Interviewer: Which surface does this minibinder cover?

Designer: A patch of helices and loops on a putative tRNA (cytidine(34)-2'-O)-methyltransferase from Bacillota, mixing hydrophobic, polar and charged side chains. Every structure and outcome here comes from computation, not laboratory measurement.

Interviewer: The target sequence is: MKHKNIIVLVNPDIPYNTGNIGRTCVIANAELHLVKPLGFSLDDKYIKRAGMDYWQDIELTVWESLDEFSKFLEEKVESNEYQAIYCTTKAKKNIGELKIDRPAIIILGSESAGLPEDWMALHPDRCYRIPMSEHYRSLNLSNSEAIVLYEVLRQQGYPELH

The 87-residue binder starts as: GNEELIELVRYMHDEYLPSEEFKSLSFEDKLKVARSFFEYIIENAKGLSEANMKRLEAAYRQLDDIDAEDIYEYFLMSLDSVENILQ

Predicted structure:
């Protein structure tokens, strides 16, 4: 596979979750992208503590805005280099319906508000949900990220992982 | 404004959490302290945007996913975030 998968967090609020997601990205050979505004400073000792020994190894990109990220995203999708996946509880399709045949950009929203609805509405075909029991509404952001990333990796055959 | 709440947050961060009183609590009691703190802030904070109120609520819900080895650091980290929200 020519490119690593990319995990994107749009407006993350809780540095503990971002640190844990960063750890998963290093372990799973994925890049981490963050889209400002963030609910915390990247200089914050707590994000580094949550990421532990892995934080310095993260391939990290930080976008100043959703608009800047969106330009990158659409270029990569239009060039067919990547497939975009929006993780949202509001999707009609679940992750069991994913079909992955190229590197993926997996996009998750904030803990407080999820992904911006107007932004998601531009591409409803990219939206997928994790199937859950009817009595529960959401998963922790780091758990959601890990579940979707590893479904993508499963379909890709775990490139460079053992 | 929220000056009294900010003073409480700073006291919790600088004095109470590092104290032997808090450190000697069981995990369950540390969690109860954290829950009571968030409930108090959510109930008493004034003039917060809807977005910032949702951020407080998300941090409160996150406590359901924190275990014994992480509660101290999560609570400290949360206090910094809450101080910023209250300003």
């Amino acid at each position: 596979m020519k490119h690593k998968n990319i995990i994107v967090l749009v407006n993350p609020d809780i540095p503990y979750n971002t640190g844990n997601i960063g750890r998963t990205c290093v372990i799973a050979n994925a890049e981490l992208h963050l889209v400002k505004p963030l609910g915390f400073s990247l200089d914050d000792k707590y994000i580094k503590r949550a990421g532990m020994d892995y934080w310095q190894d993260i391939e990290l990109t930080v976008w100043e805005s959703l608009d800047e990220f969106s330009k990158f995203l659409e270029e990569k999708v239009e060039s067919n280099e990547y497939q975009a996946i929006y993780c949202t509880t509001k999707a009609k399709k679940n992750i069991g319906e994913l079909k992955i045949d190229r590197p993926a950009i997996i996009i998750l929203g904030s803990e407080s508000a999820g992904l911006p609805e107007d932004w998601m509405a531009l591409h409803p075909d990219r939206c997928y949900r994790i199937p859950m029991s009817e009595h529960y509404r959401s998963l922790n952001l780091s758990n959601s990220e890990a579940i979707v990333l590893y479904e993508v990796l499963r379909q890709q055959g775990y490139p460079e992982l053992h | 404004g929220n000056e009294e709440l900010i003073e409480l947050v700073r006291y919790m961060h600088d004095e109470y959490l590092p104290s032997e009183e808090f450190k000697s609590l069981s995990f369950e009691d540390k969690l109860k302290v954290a829950r009571s703190f968030f409930e108090y802030i959510i109930e008493n904070a004034k003039g917060l945007s809807e977005a910032n109120m949702k951020r407080l609520e998300a941090a409160y819900r996150q406590l359901d996913d924190i275990d014994a080895e992480d509660i101290y650091e999560y609570f400290l980290m949360s206090l910094d975030s809450v101080e910023n929200i209250l300003q």

Each step changes the template, meaning the best design so far. What does K54->R + A59->L + E73->R do?

Designer: It ranks better and becomes the template. In binder helix 4, L59 packs against target I14, which alanine only grazed, while position 54 still just brushes target S112. In helix 5, position 73 trades a salt bridge with target R49 for packing on target Y16. The replacements arrive together, so none can take the credit alone.

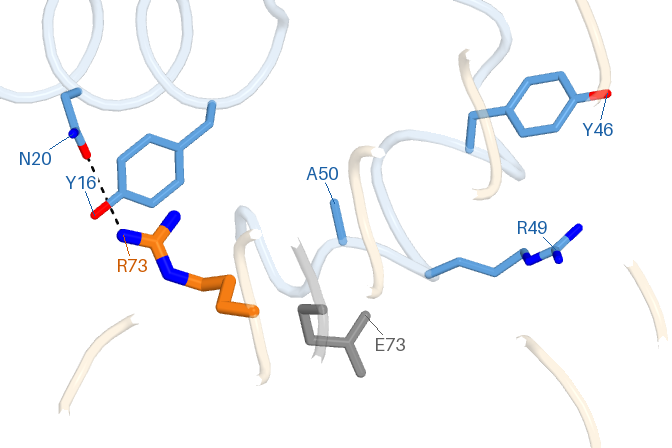
E73->R is shown with the old side chain gray, the new one orange, and target Y16, N20, Y46, R49 and A50 blue. Only one of the repeated predictions is pictured each time, with dashes for its possible hydrogen bonds; the text goes by what most predictions agree on, which may be fewer bonds.

Interviewer: What about D70->E, in helix 5?

Designer: Predicted affinity falls sharply, so D70 stays. Either acid lies against target Y16 and hydrogen-bonds to it. The longer chain may fit less comfortably, but the contacts don't explain such a large loss.

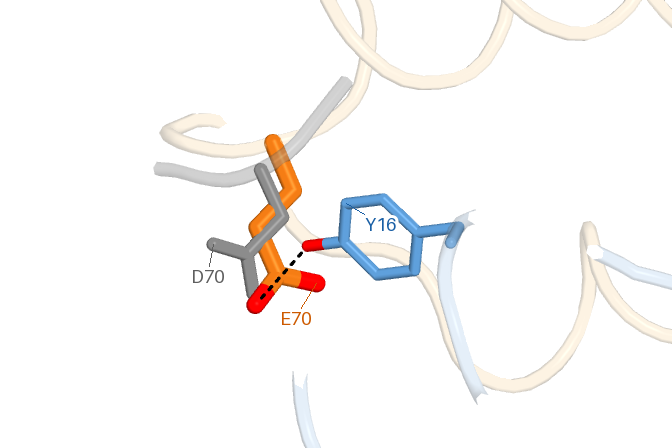
D70->E is shown beside target Y16.

Interviewer: And R54->Y?

Designer: It ranks far lower and is dropped. Arginine and tyrosine both merely skim target S112, leaving the cause unclear.

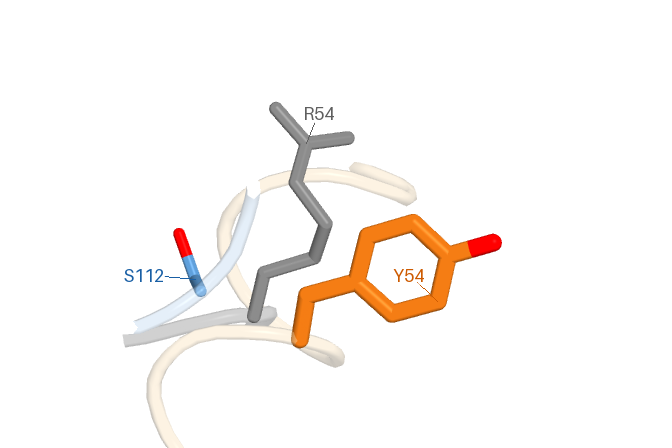
R54->Y appears with target S112.

Interviewer: How does N84->Y fare?

Designer: Predicted affinity rises greatly, and this becomes the template. The asparagine in helix 5 has no stable partner, whereas tyrosine rests on the target loop at G39, F40 and S41. Binder S81 also gains contact with target P15. The broad ring probably extends the interface over loop surface that asparagine cannot cover.

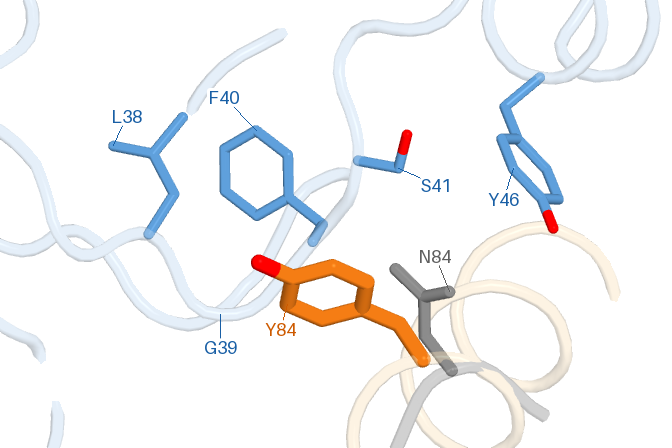
N84->Y is shown with target L38, G39, F40, S41 and Y46.

Interviewer: What happens with L59->A, which restores the starting residue?

Designer: It is predicted to be helpful and is carried forward. Alanine now packs on target I14 as leucine did. Binder Y74 also reaches that isoleucine, and binder D64 gains a salt bridge with target R137. A smaller side chain may let its neighbours settle closer, so leucine may have been only a passenger in the first step.

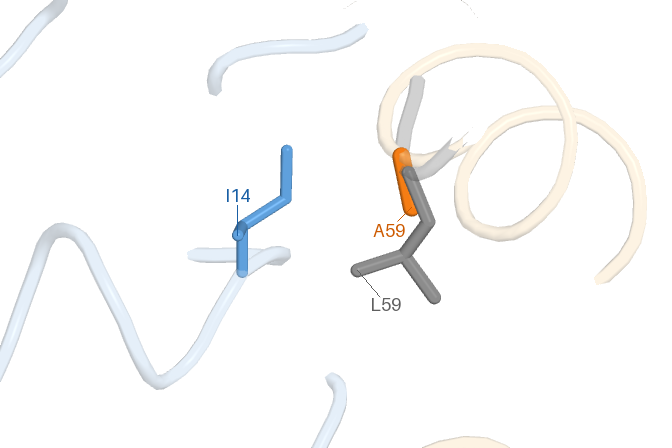
L59->A is drawn next to target I14.

Interviewer: What about Q62->A + L63->F + R73->D?

Designer: That ranks far worse, and the template stands. The binder can no longer be placed reliably, so its new contacts are unknown. In the template, Q62 packs on target I14 and hydrogen-bonds to target N17 and N140, while R73 lies on target Y16 and hydrogen-bonds to target Y54. Binder L63 has no consistent contact. Removing the glutamine and arginine could be costly, but the blame can't be divided.

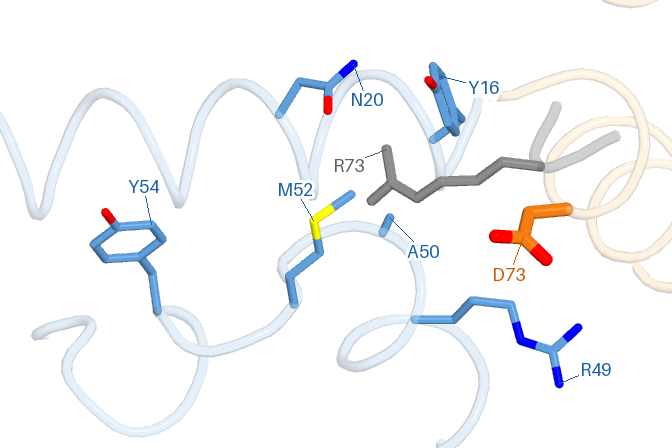
R73->D is shown among target Y16, N20, R49, A50, M52 and Y54.

Interviewer: And Q62->M + D70->E + I85->V?

Designer: Predicted affinity decreases, so none is kept. Methionine packs against target I14, Y16 and N17 but lacks glutamine's hydrogen bonds. Binder E70 retains the contacts with target Y16, and position 85 still only grazes target G39. Since D70->E ranked far lower alone on an earlier template, methionine need not be the cause.

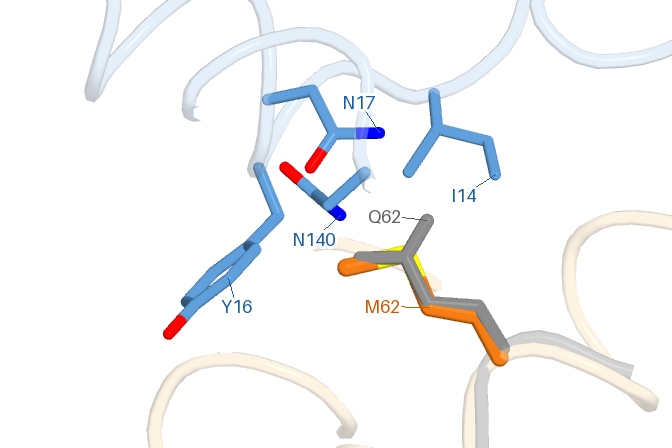
Q62->M appears with target I14, Y16, N17 and N140.

Interviewer: What does R55->F do in helix 4?

Designer: It is predicted to be very harmful, and R55 remains. Arginine packs on target D13 and G39 and forms a salt bridge with that aspartate. With phenylalanine, no dependable binding arrangement emerges. An uncharged ring is presumably a poor partner for this acidic spot.

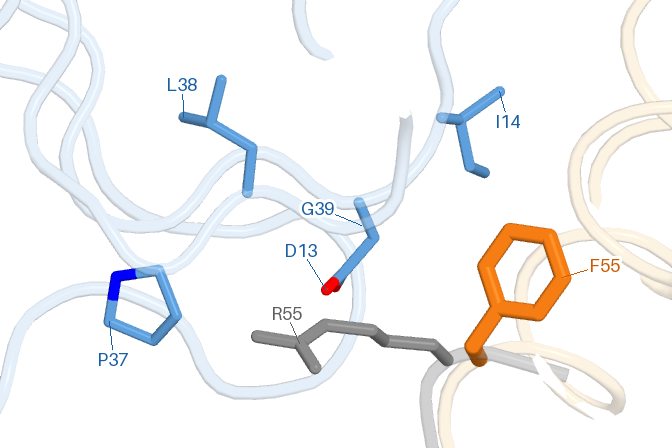
R55->F is shown with target D13, I14, P37, L38 and G39.

Interviewer: How about Y84->A?

Designer: The design ranks much lower, so tyrosine stays. Alanine loses the packing on target G39, F40 and S41, probably because a methyl group cannot reach that far. The salt bridge from binder D64 to target R137 also disappears.

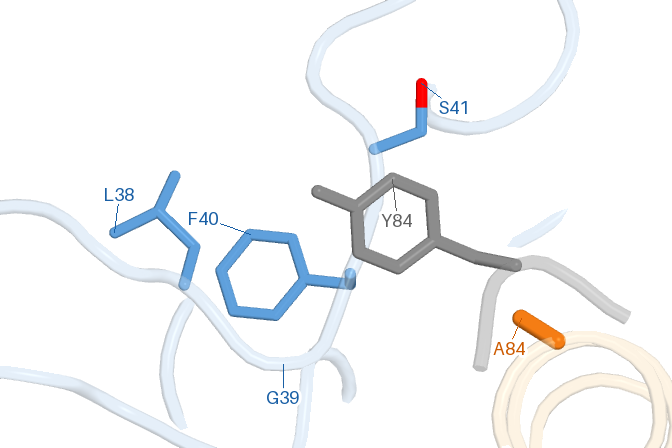
Y84->A is drawn with target L38, G39, F40 and S41.

Interviewer: And R73->W?

Designer: It ranks worse and is set aside. Tryptophan gives up arginine's packing on target Y16 and hydrogen bond to target Y54, and only brushes target A50. A long, flexible, polar side chain seems to reach these tyrosines better than a rigid ring.

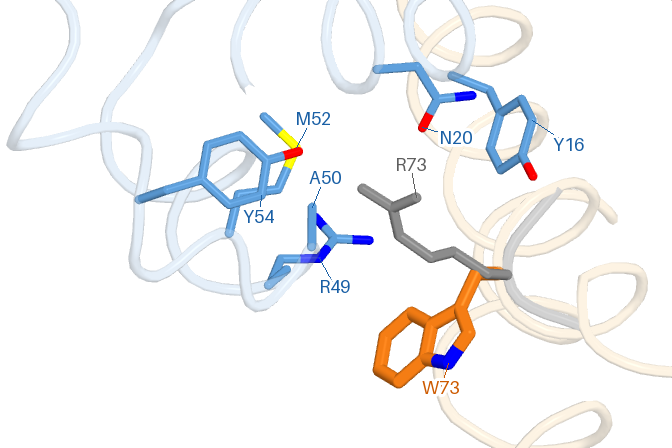
R73->W appears among target Y16, N20, R49, A50, M52 and Y54.

Interviewer: What about Y84->N, back to the starting residue?

Designer: Predicted affinity falls steeply, and the template keeps Y84. Asparagine makes only glancing contact with target G39 and F40. As with alanine, the likely problem is too little surface to cover the loop.

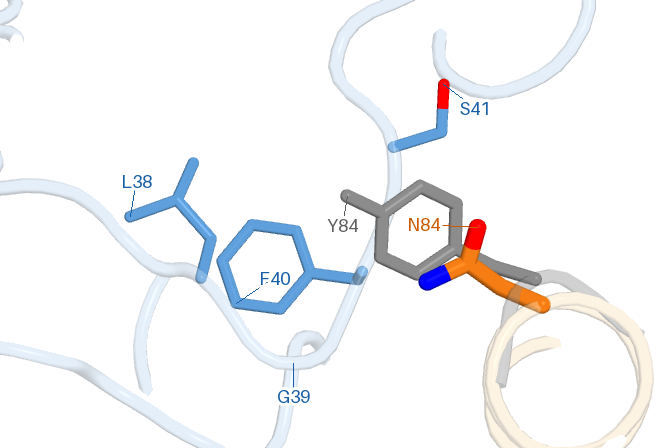
Y84->N is shown beside target L38, G39, F40 and S41.

Interviewer: What comes of Q62->F?

Designer: It is predicted to be harmful and isn't adopted. The ring packs on target I14, Y16 and N140, but the hydrogen bonds to target N17 and N140 are gone. Hydrophobic bulk apparently cannot make up for an amide that pairs with those asparagines.

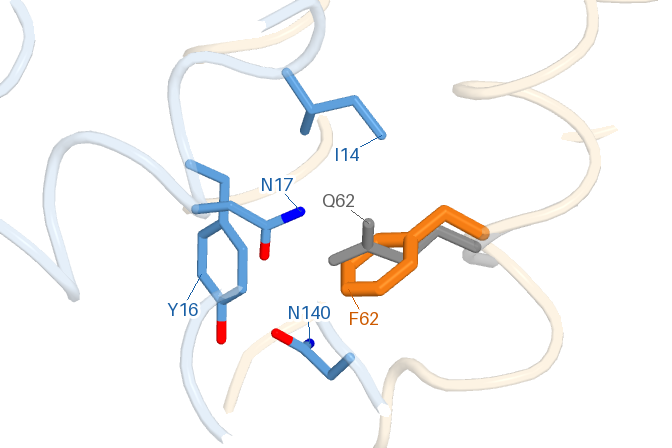
Q62->F is drawn with target I14, Y16, N17 and N140.

Interviewer: And R54->H + R55->K + Q62->E?

Designer: Together they rank far worse, leaving the template unchanged. Binder H54 still skims target S112, K55 keeps the salt bridge to target D13, and E62 keeps the hydrogen bonds to target N17 and N140. However, E62 puts a negative charge near target E111, and binder D64 loses its bridge to target R137. Repulsion is plausible, though this step doesn't isolate it.

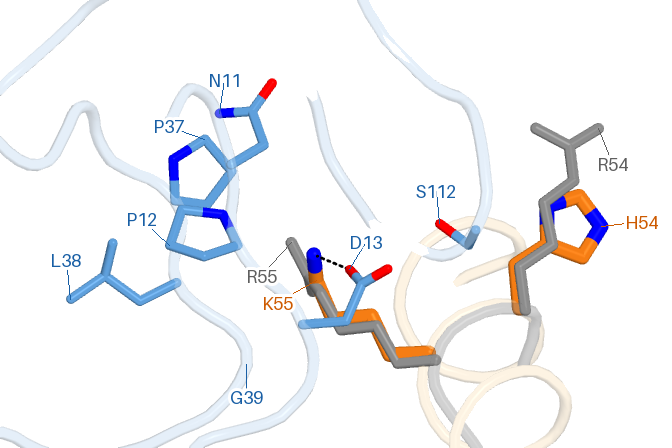
R55->K + R54->H is shown with target N11, P12, D13, P37, L38, G39 and S112.

Interviewer: How does S81->F do in helix 5?

Designer: Predicted affinity decreases greatly, so serine is retained. It sits against target P15 and hydrogen-bonds to the backbone of target G39. Phenylalanine packs on both but loses that bond, and binder Q62 and Y74 lose their packing on target I14. The ring may wedge the surfaces apart.

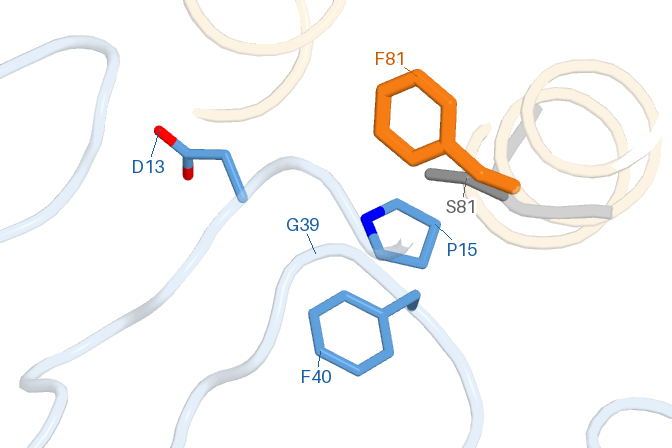
S81->F appears with target D13, P15, G39 and F40.

Interviewer: What about R55->Q?

Designer: It ranks far lower and is discarded. Glutamine still packs on target D13 and G39 and hydrogen-bonds to their backbone, but cannot form the salt bridge. Taken with the phenylalanine result, this suggests that charge matters here. Whether lysine would suffice is unresolved, since it appears only in a combination that ranks far worse.

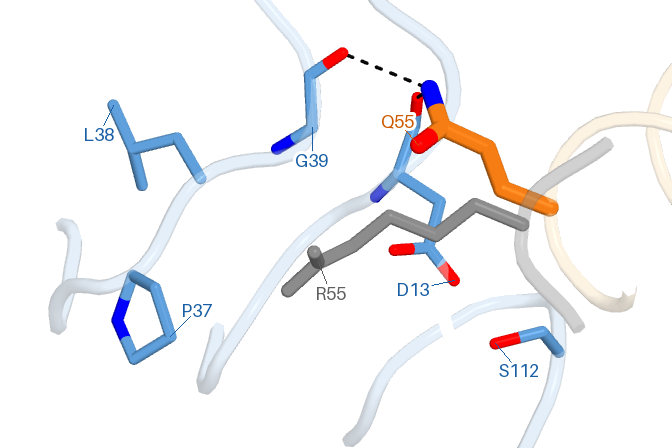
R55->Q is shown with target D13, P37, L38, G39 and S112.

Interviewer: And D65->E, in helix 4?

Designer: It is predicted to be harmless, ranking about the same, so the template keeps D65. Glutamate exchanges a salt bridge with target R137 for a hydrogen bond to target N140, and binder D64 loses its bridge too. This region seems to tolerate either arrangement.

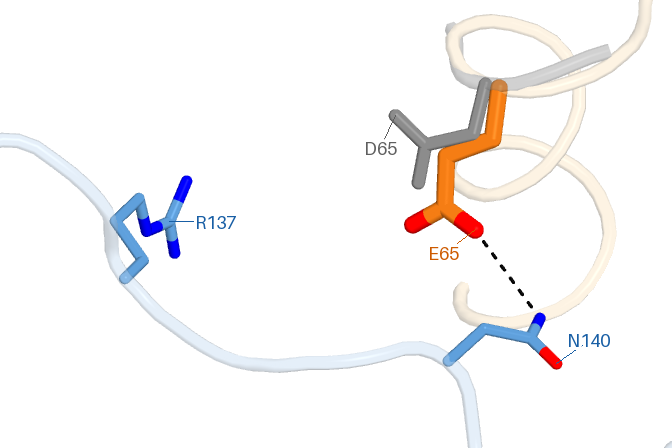
D65->E is drawn with target R137 and N140.

Interviewer: Which design ranks highest overall?

Designer: The one carrying K54->R + E73->R + N84->Y. It ranks far better than the start, and its interface is predicted with confidence.

Its sequence is: GNEELIELVRYMHDEYLPSEEFKSLSFEDKLKVARSFFEYIIENAKGLSEANMRRLEAAYRQLDDIDAEDIYRYFLMSLDSVEYILQ

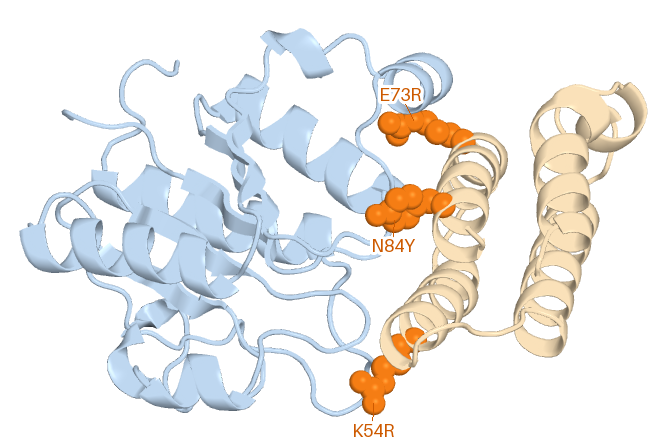
The final complex shows the target pale blue and the binder pale orange, with side chains that differ from the start as orange spheres.

Interviewer: So what does this target want from a binder?

Designer: The predictions favor helices 4 and 5 covering target I14, P15 and Y16, with polar partners around that patch. Binder Y74 and M77 supply packing there, though neither is varied.

In helix 4, they favor arginine at 55 against target D13, a small alanine at 59 against target I14, and glutamine's neutral amide at 62 for target N17 and N140. Acids at 64 and 65 face target R137, but those bridges appear negotiable. Arginine outranks tyrosine at 54 for reasons the contacts don't reveal.

In helix 5, they favor the shorter acid at 70 and arginine at 73 beside target Y16, a small hydrogen-bonding serine at 81, and tyrosine's ring at 84 over target G39 to S41.

They argue against removing the charge at 55, shrinking 84, placing bulky rings at 62, 73 or 81 and, more tentatively, bringing an acid near target E111.